Side-chain substitutions in a minibinder against a MIP18 family-like protein

The target was a MIP18 family-like domain-containing protein from Balneolaceae, with this sequence: MDSTPIDRRTIVRQLRDVIDPELGVNIVDLGLVYNILIGDDKVVLEYTVTTPGCPMRRYLQQEIEKALESIEEIDNYEAKIVWEPEWNVDMIKDDVEFFAHPPPQQRV

The starting design was a helical minibinder of 67 residues: SRRRKEELLTSALNLARRWFEDIRRKIREYESSEDFSEEEFARLKEEEEMKFYMYINVRKILEKFLQ

Co-folded model of the target and the binder:
């Protein structure tokens, strides 16, 4: 147990740096983050993708893991993809900025 | 709003199409290159396939939204 409490807001702020490669918008504003479960021993992030066949799911998983690893208060984490409820466009936050970032150029 | 979401999806679709078209052009130019390697060509073909499916996926999202 670390003595420093884990702040949900810090996790959300870091996750706003994670860009969905298909739509070019951060995953928080797209509504792709379903749950942040802060337990005694670890943080569990439940997230989804805009399409089940996204060819960059592994890239997205890695970017999420990097964001969680950057939070020094988190000793242990799990980032797990969930499929229910199915994501839809109504989950995009109303205050999303529409100047989307270009998708990253990724190695294949 | 619905209009802003349509604008976001339309922009994402146009960008995804351009990325796919750009990699296709890059591959055509690479095929005649003096420094051709099978390893690099295979990497470019993987990138092309990834960008194709990204384009198709964004297109499906927009089509579903417009229904």
């Amino acid at each position: 147990m670390d003595s420093t409490p884990i702040d949900r807001r810090t996790i959300v702020r870091q996750l706003r740096d994670v860009i969905d490669p298909e739509l070019g918008v951060n995953i928080v504003d797209l509504g792709l983050v379903y749950n942040i479960l802060i337990g005694d021993d670890k943080v569990v992030l439940e997230y989804t993708v805009t399409t089940p066949g996204c060819p960059m799911r592994r890239y997205l998983q890695q970017e999420i893991e990097k964001a969680l690893e950057s939070i020094e208060e988190i000793d242990n984490y799990e980032a797990k993809i969930v499929w229910e409820p199915e994501w839809n466009v109504d989950m995009i936050k109303d205050d999303v900025e529409f100047f989307a970032h270009p998708p990253p150029q990724q190695r294949v | 709003s619905r209009r802003r979401k349509e604008e976001l999806l339309t922009s994402a679709l146009n960008l995804a199409r351009r990325w796919f078209e750009d990699i296709r052009r890059k591959i055509r130019e690479y095929e005649s290159s003096e420094d051709f390697s099978e390893e690099e060509f295979a990497r470019l073909k993987e990138e092309e396939e990834m960008k194709f499916y990204m384009y198709i996926n964004v297109r499906k999202i927009l089509e579903k939204f417009l229904q």

The site lay mostly in the target's loops. It offered nonpolar side chains such as Leu23, Val25, Pro55, Met56, Val89 and Phe98, the polar groups of Glu22 and Thr51, and a proline-rich tail. The binder met it with two helices, the first presenting Lys5, Leu8, Leu9, Ala12, Leu15 and Trp19, and the second Arg43, Met50, Tyr53, Met54, Asn57, Val58, Ile61 and Phe65.

All structures and changes in binding came from prediction, not measurement. Each step started from the best design so far, and its substitutions were carried forward only if predicted binding improved.

The first step changed lysine 51 to arginine in the binder's second helix, where the lysine had only grazed the target's Gln105. Predicted binding improved, and Arg51 was kept. The arginine made no lasting contact with the target, although the binder's Trp19 now rested against target Met56. The contacts at position 51 did not explain the gain.

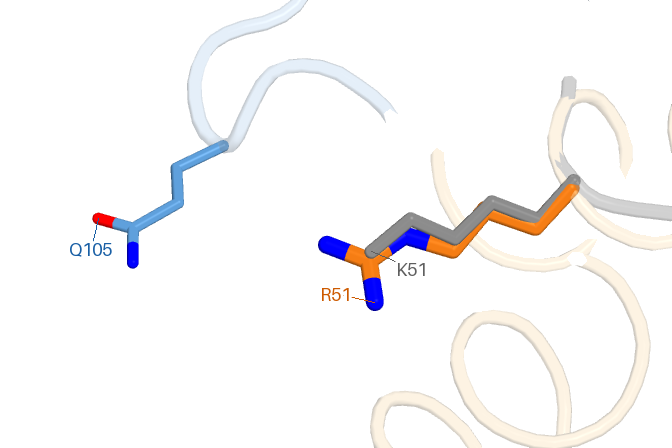
Lysine 51 to arginine beside target Gln105, with the old side chain in gray, the new one in orange and the target in blue. The close-ups each come from a single predicted structure, whose polar contacts are dashed; the text counts only contacts that most of the models share.

The second step changed alanine 16 to glutamine in the first helix. The alanine had had no stable contact with the target. The substitution improved predicted binding and was carried forward. Gln16 formed hydrogen bonds to the backbone of target Pro21 and Glu22, so the likely reason was that a longer, polar side chain could engage main-chain groups beyond the reach of a methyl group. The binder's Arg4 also gained a hydrogen bond to the backbone of target Val96.

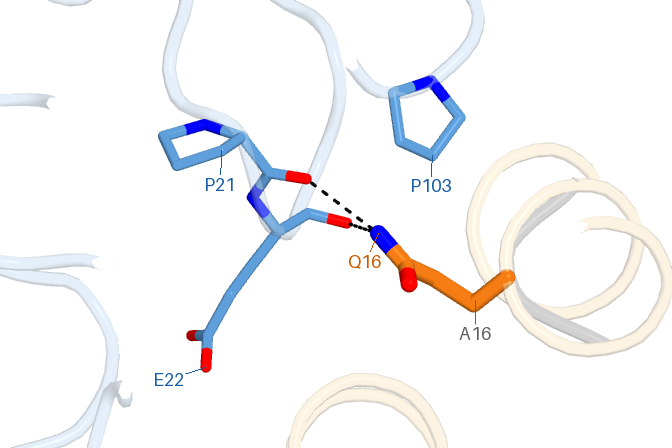
Alanine 16 to glutamine, with target Pro21, Glu22 and Pro103.

Next came glutamate 47 to asparagine in the second helix, where the glutamate had brushed target Gln106, Arg107 and Val108. Predicted binding was essentially unchanged. The asparagine made only faint contact with target Gln105, and the negative charge appeared to matter little at this edge of the interface.

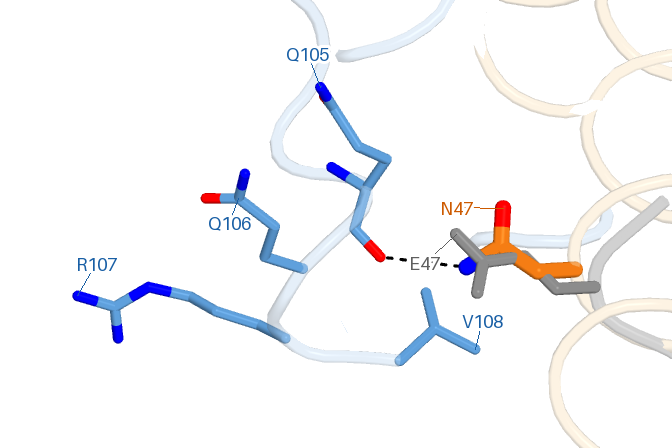
Glutamate 47 to asparagine, with the target's tail from Gln105 to Val108.

The fourth step changed asparagine 57 to tyrosine. From the second helix, the asparagine had nestled against target Glu22 and Thr51 and formed hydrogen bonds to both. Predicted binding was greatly reduced. The tyrosine lay against target Thr51, Gly53, Cys54 and Pro55, but the hydrogen bonds were gone, and the binder's Leu15 and Trp19 lost touch with target Ala100 and Met56, respectively. A bulky ring probably could not replace a compact amide matched to polar partners.

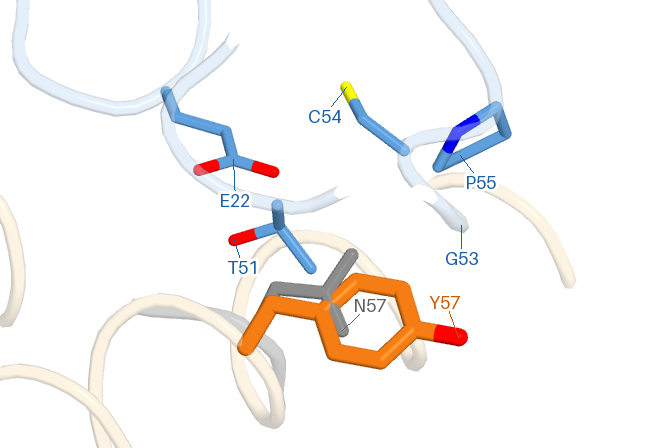
Asparagine 57 to tyrosine among target Glu22, Thr51, Gly53, Cys54 and Pro55.

The fifth step combined alanine 12 to phenylalanine with glutamate 47 to glutamine. Ala12, in the first helix, had sat against target Leu23, while Glu47 had skimmed the target's tail. Together they reduced predicted binding sharply. Phe12 reached target Leu23, Val25 and Phe98, but the binder's Leu8 lost target Val25 and its Leu9 lost target Leu23. Gln47 hardly met the target, and new polar contacts elsewhere did not compensate. The ring may have crowded its neighbors, a reading consistent with the earlier tolerance at position 47, although neither substitution was tested alone.

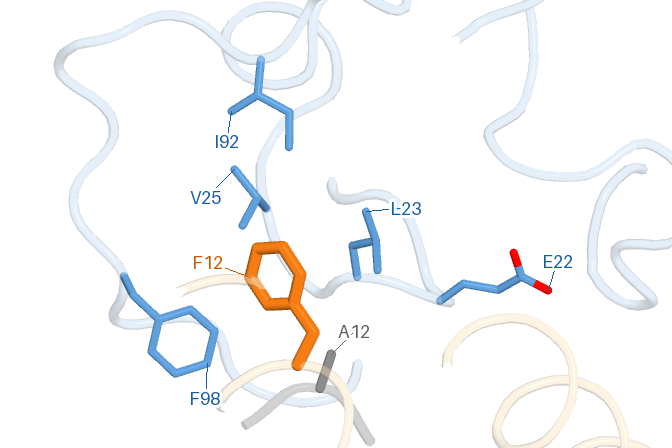
Alanine 12 to phenylalanine, with target Glu22, Leu23, Val25, Ile92 and Phe98.

Leucine 8 to phenylalanine was then paired with asparagine 57 to leucine. Leu8, in the first helix, had touched target Leu23, Val25 and Phe98, and Asn57 had bonded to target Glu22 and Thr51. The result was a large reduction in predicted binding. Phe8 kept the leucine's partners and added target Leu30 and Ile92, while Leu57 stayed against target Glu22 and Thr51 and reached Cys54. Leucine is close to asparagine in size, but its side chain cannot form hydrogen bonds. Their loss was again a plausible cause, though Phe8 may have contributed.

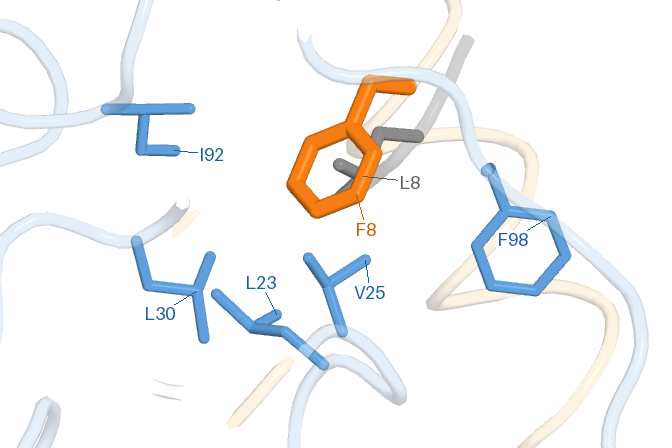
Leucine 8 to phenylalanine among target Leu23, Val25, Leu30, Ile92 and Phe98.

The seventh step changed glutamine 16 to lysine, replacing the amide that had bonded to the backbone of target Pro21 and Glu22. Predicted binding stayed about the same, so Gln16 remained. The lysine bonded to the same stretch of backbone and also leaned on target Glu22. What seemed to count was a hydrogen-bond donor on a long side chain, whether charged or neutral.

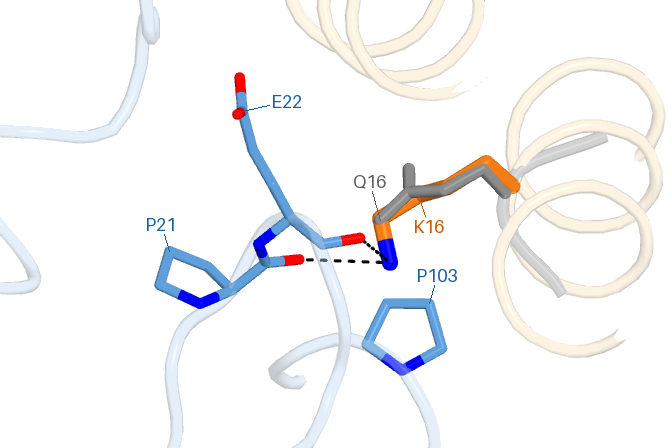
Glutamine 16 to lysine, with target Pro21, Glu22 and Pro103.

The eighth step changed tryptophan 19 to arginine in the first helix, where the indole had lain against target Met56, Pro103 and Pro104. This left predicted binding nearly unchanged. The arginine merely brushed target Pro21. Elsewhere, the binder's Leu8 and Leu15 lost some contact, and its Arg4 traded the bond to target Val96 for a salt bridge with Asp95. Either the indole contributed less than its size suggested, or the rearrangement offset its loss.

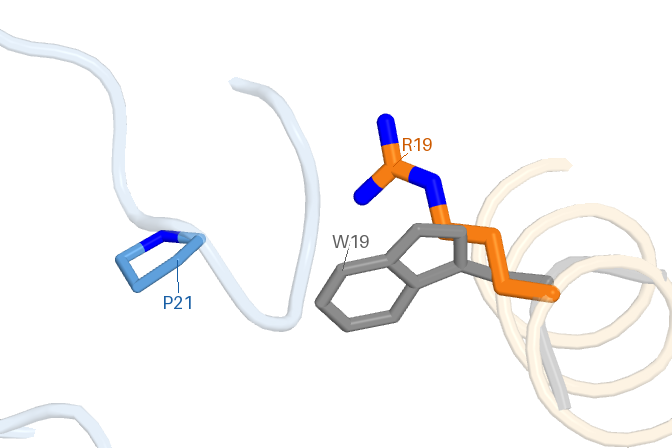
Tryptophan 19 to arginine near target Pro21, with the old binder superimposed on the new pose.

The ninth step joined glutamine 16 to alanine with tryptophan 19 to tyrosine. The glutamine had bonded to the target's backbone at Pro21 and Glu22, and the tryptophan had covered target Met56, Pro103 and Pro104. Predicted binding was reduced. Ala16 had no persistent partner, while Tyr19 lay against target Pro102 and Pro103. The missing hydrogen bonds offered an explanation, but this step alone could not separate the two substitutions.

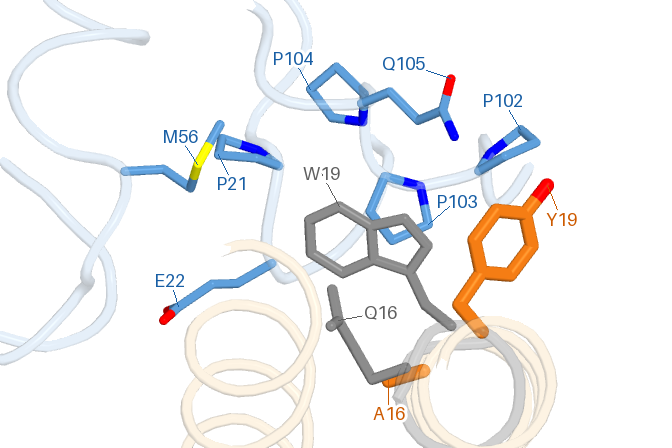
Tryptophan 19 to tyrosine and glutamine 16 to alanine, with target Pro21, Glu22, Met56 and Pro102 to Gln105.

Tryptophan 19 to tyrosine was then made alone, again replacing the indole beside target Met56, Pro103 and Pro104. There was no appreciable change in predicted binding. Of those partners the tyrosine retained only Pro103. Since the smaller ring was tolerated, the preceding reduction most likely came from removing the binder's Gln16.

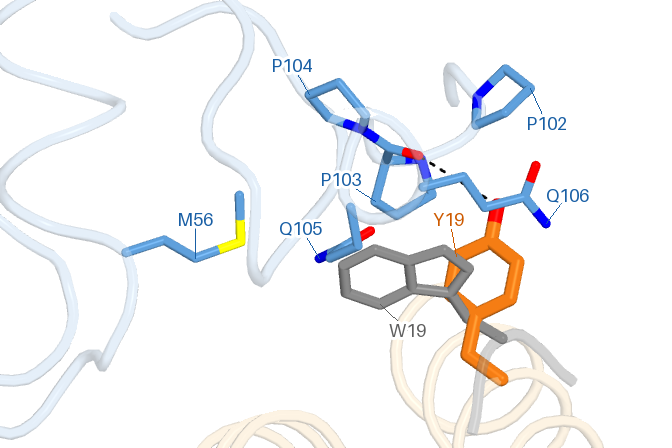
Tryptophan 19 to tyrosine, with target Met56 and Pro102 to Gln106.

The eleventh step changed leucine 9 to glutamine and asparagine 57 to isoleucine. Leu9, in the first helix, had rested on target Leu23 and Val89, and Asn57 had bonded to target Glu22 and Thr51. Predicted binding was greatly reduced. The variant could not be placed reliably on the target, so its contacts were unknown. It put a polar group at a nonpolar contact and a nonpolar group at a polar one, and either mismatch could have been responsible.

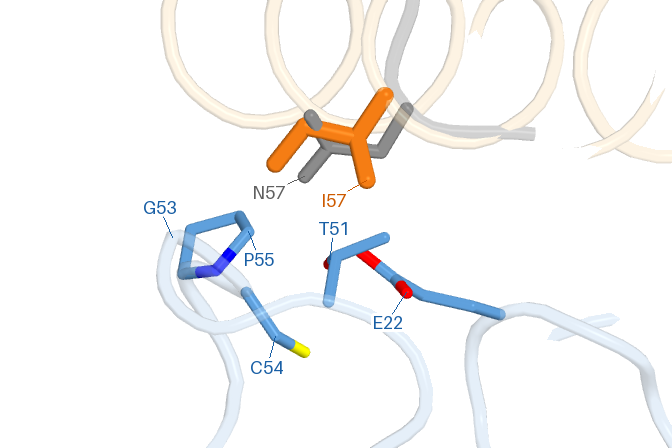
Asparagine 57 to isoleucine, with the variant superimposed on the earlier design's pose beside target Glu22, Thr51, Gly53, Cys54 and Pro55.

Two substitutions in the first helix followed, serine 11 to leucine and lysine 26 to methionine. The serine had just reached target Ala100, and the lysine had had no regular contact with the target. Predicted binding was much as before. Leu11 settled against target Ala100, while Met26 found no partner. A little more nonpolar contact here apparently offered no net advantage.

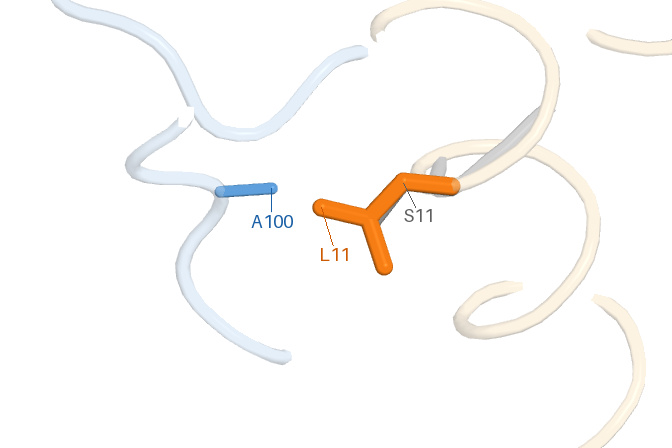
Serine 11 to leucine beside target Ala100.

The thirteenth step changed leucine 15 to asparagine and tryptophan 19 to alanine, one turn apart on the first helix. The leucine had touched target Ala100, and the tryptophan target Met56, Pro103 and Pro104. Predicted binding improved, and both substitutions were kept. Asn15 formed hydrogen bonds to the backbone of target Ala100 and His101 and lay against Pro102, while Ala19 only grazed target Pro103. The binder's Arg51 now bonded to the backbone of target Pro104, and its Leu8 and Gln16 gained contact with target Ala100 and Pro103, respectively. Proline-rich segments often leave backbone carbonyls available to donors, and removing the indole may have let this one settle against the binder. The gain could be credited only to the pair.

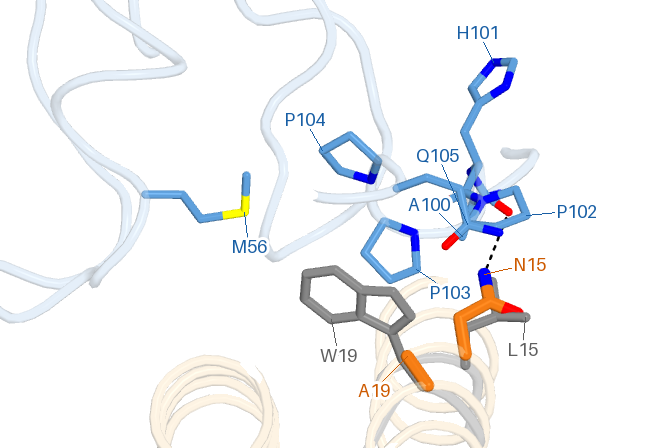
Leucine 15 to asparagine and tryptophan 19 to alanine, with target Met56 and Ala100 to Gln105.

The next substitution was leucine 8 to isoleucine. In the best design so far, this leucine contacted target Val25 and Ala100. Predicted binding was effectively unchanged. The isoleucine met target Val96 instead, which suggested that this nonpolar patch could accommodate an aliphatic side chain in more than one way.

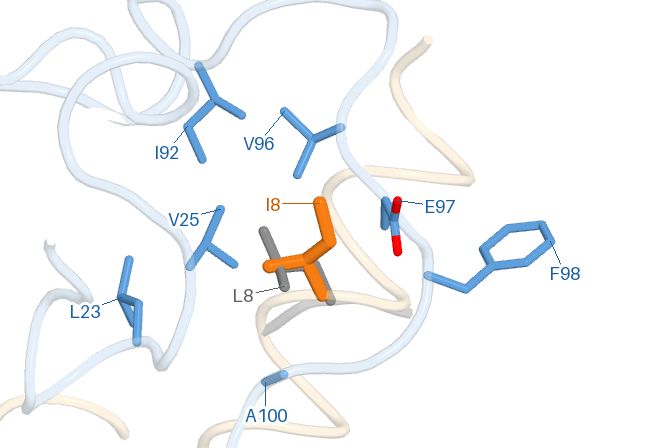
Leucine 8 to isoleucine, with target residues including Val25, Val96, Phe98 and Ala100.

The fifteenth step changed tyrosine 53 to glutamine in the second helix, where the ring had made only glancing contact with target Pro55. The exchange made little difference to predicted binding. The glutamine rested more fully on that proline, while the binder's Arg4 lost contact with target Phe98. The aromatic ring seemed dispensable.

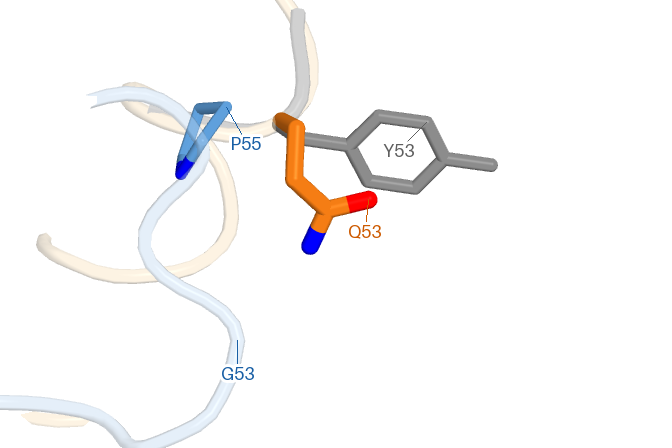
Tyrosine 53 to glutamine, with target Gly53 and Pro55.

Tyrosine 53 to isoleucine replaced the same ring at the edge of target Pro55. Predicted binding again held roughly level. Like the glutamine, the isoleucine lay against the proline, and the binder's Arg4 parted from target Phe98. With aromatic, polar and aliphatic residues faring alike, the position appeared to have little chemical preference.

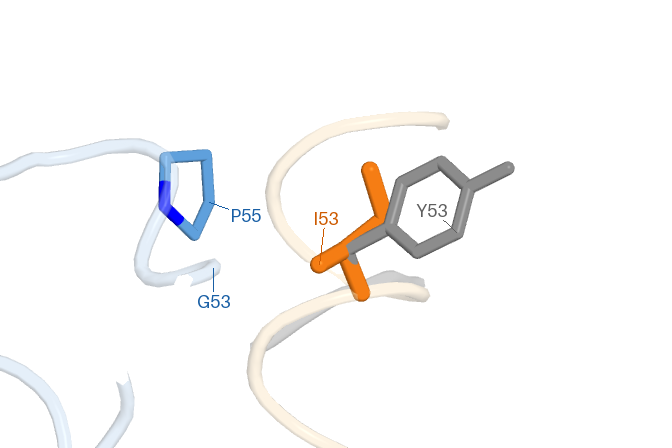
Tyrosine 53 to isoleucine, with target Gly53 and Pro55.

The seventeenth step changed glutamine 16 to alanine on its own. By now the glutamine touched target Pro103 as well as bonding to the backbone of Pro21 and Glu22. The substitution reduced predicted binding. Ala16 kept none of these contacts, the binder's Asn15 lost its hold on target His101 and Pro102, and its Leu8 lost target Ala100. Gln16 therefore seemed both to anchor the binder directly and to support its neighbor's contacts with the target's tail.

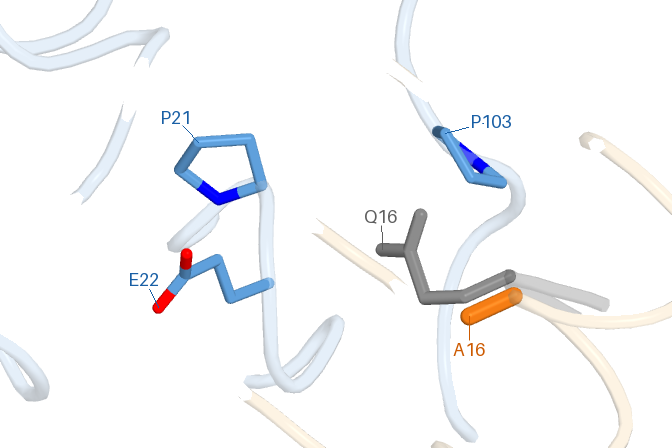
Glutamine 16 to alanine, with target Pro21, Glu22 and Pro103.

The eighteenth step changed arginine 43 to histidine in the second helix. In the best design so far, the arginine had no sustained contact with the target. Predicted binding was about the same. The histidine had none either, so the position probably lay outside the working interface.

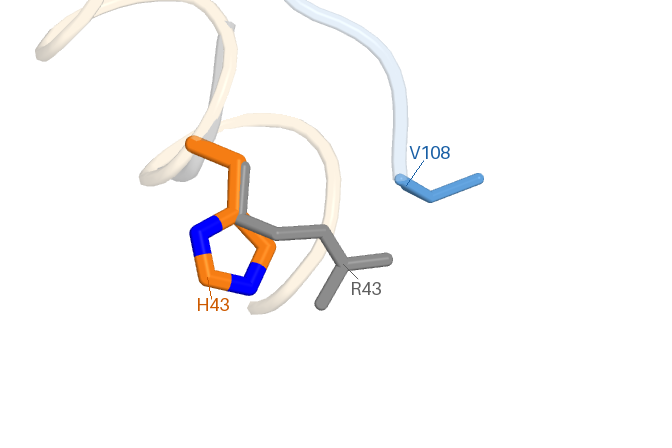
Arginine 43 to histidine, with target Val108.

The nineteenth step changed serine 1 to alanine at the binder's amino terminus, where the serine had lightly touched target Asp94. Predicted binding remained essentially unchanged. The alanine touched the same aspartate just as lightly, suggesting that the hydroxyl had contributed little.

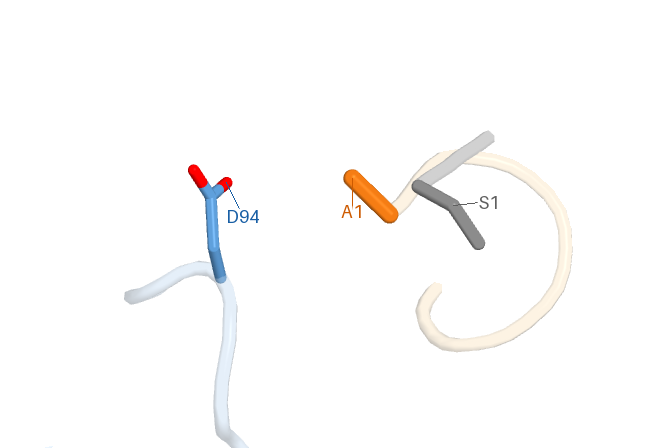
Serine 1 to alanine beside target Asp94.

The best design overall was the one from the thirteenth step: SRRRKEELLTSALNNQRRAFEDIRRKIREYESSEDFSEEEFARLKEEEEMRFYMYINVRKILEKFLQ

It carried leucine 15 to asparagine, alanine 16 to glutamine, tryptophan 19 to alanine and lysine 51 to arginine. Its predicted binding was greatly improved over the starting design, and its interface was modelled with confidence.

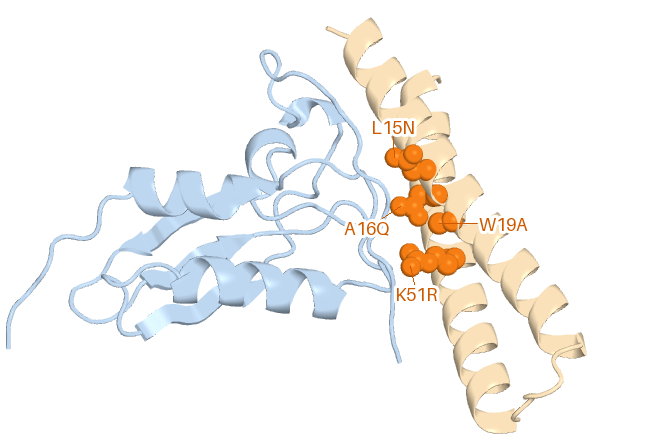
The whole final complex, with the target in pale blue, the binder in pale orange and the side chains that differ from the start as orange spheres.

Against this target, the predictions favored a nonpolar face combined with well-placed hydrogen bonds, many of them to the target's backbone. The binder's Leu8, Leu9, Ala12 and Val58 covered the target patch around Leu23 and Val25, its Met50 and Met54 covered target Pro55 and Met56, and its Ile61 and Phe65 met target Thr51 and Val89. Its Arg4 and Lys5 bonded to the target's backbone at Val96 and Val89, with Lys5 also forming a salt bridge to target Asp94. Of these binder positions only 8, 9 and 12 were varied, so the case for the others rested on modelled contacts alone.

The clearest preferences in the binder were for a small amide at position 57, facing target Glu22 and Thr51, and a long donor such as glutamine or lysine at position 16, facing the backbone of target Pro21 and Glu22. Along the target's tail, the predictions favored asparagine at binder position 15 together with alanine at 19, and arginine at 51. Binder positions 1, 11, 26, 43, 47 and 53 tolerated substitution without benefit. The predictions argued against shortening residue 16 to alanine or giving up the hydrogen bonds of residue 57. Less certainly, because each was seen only in a pair, they also argued against phenylalanine at 8 or 12 and a polar residue at 9.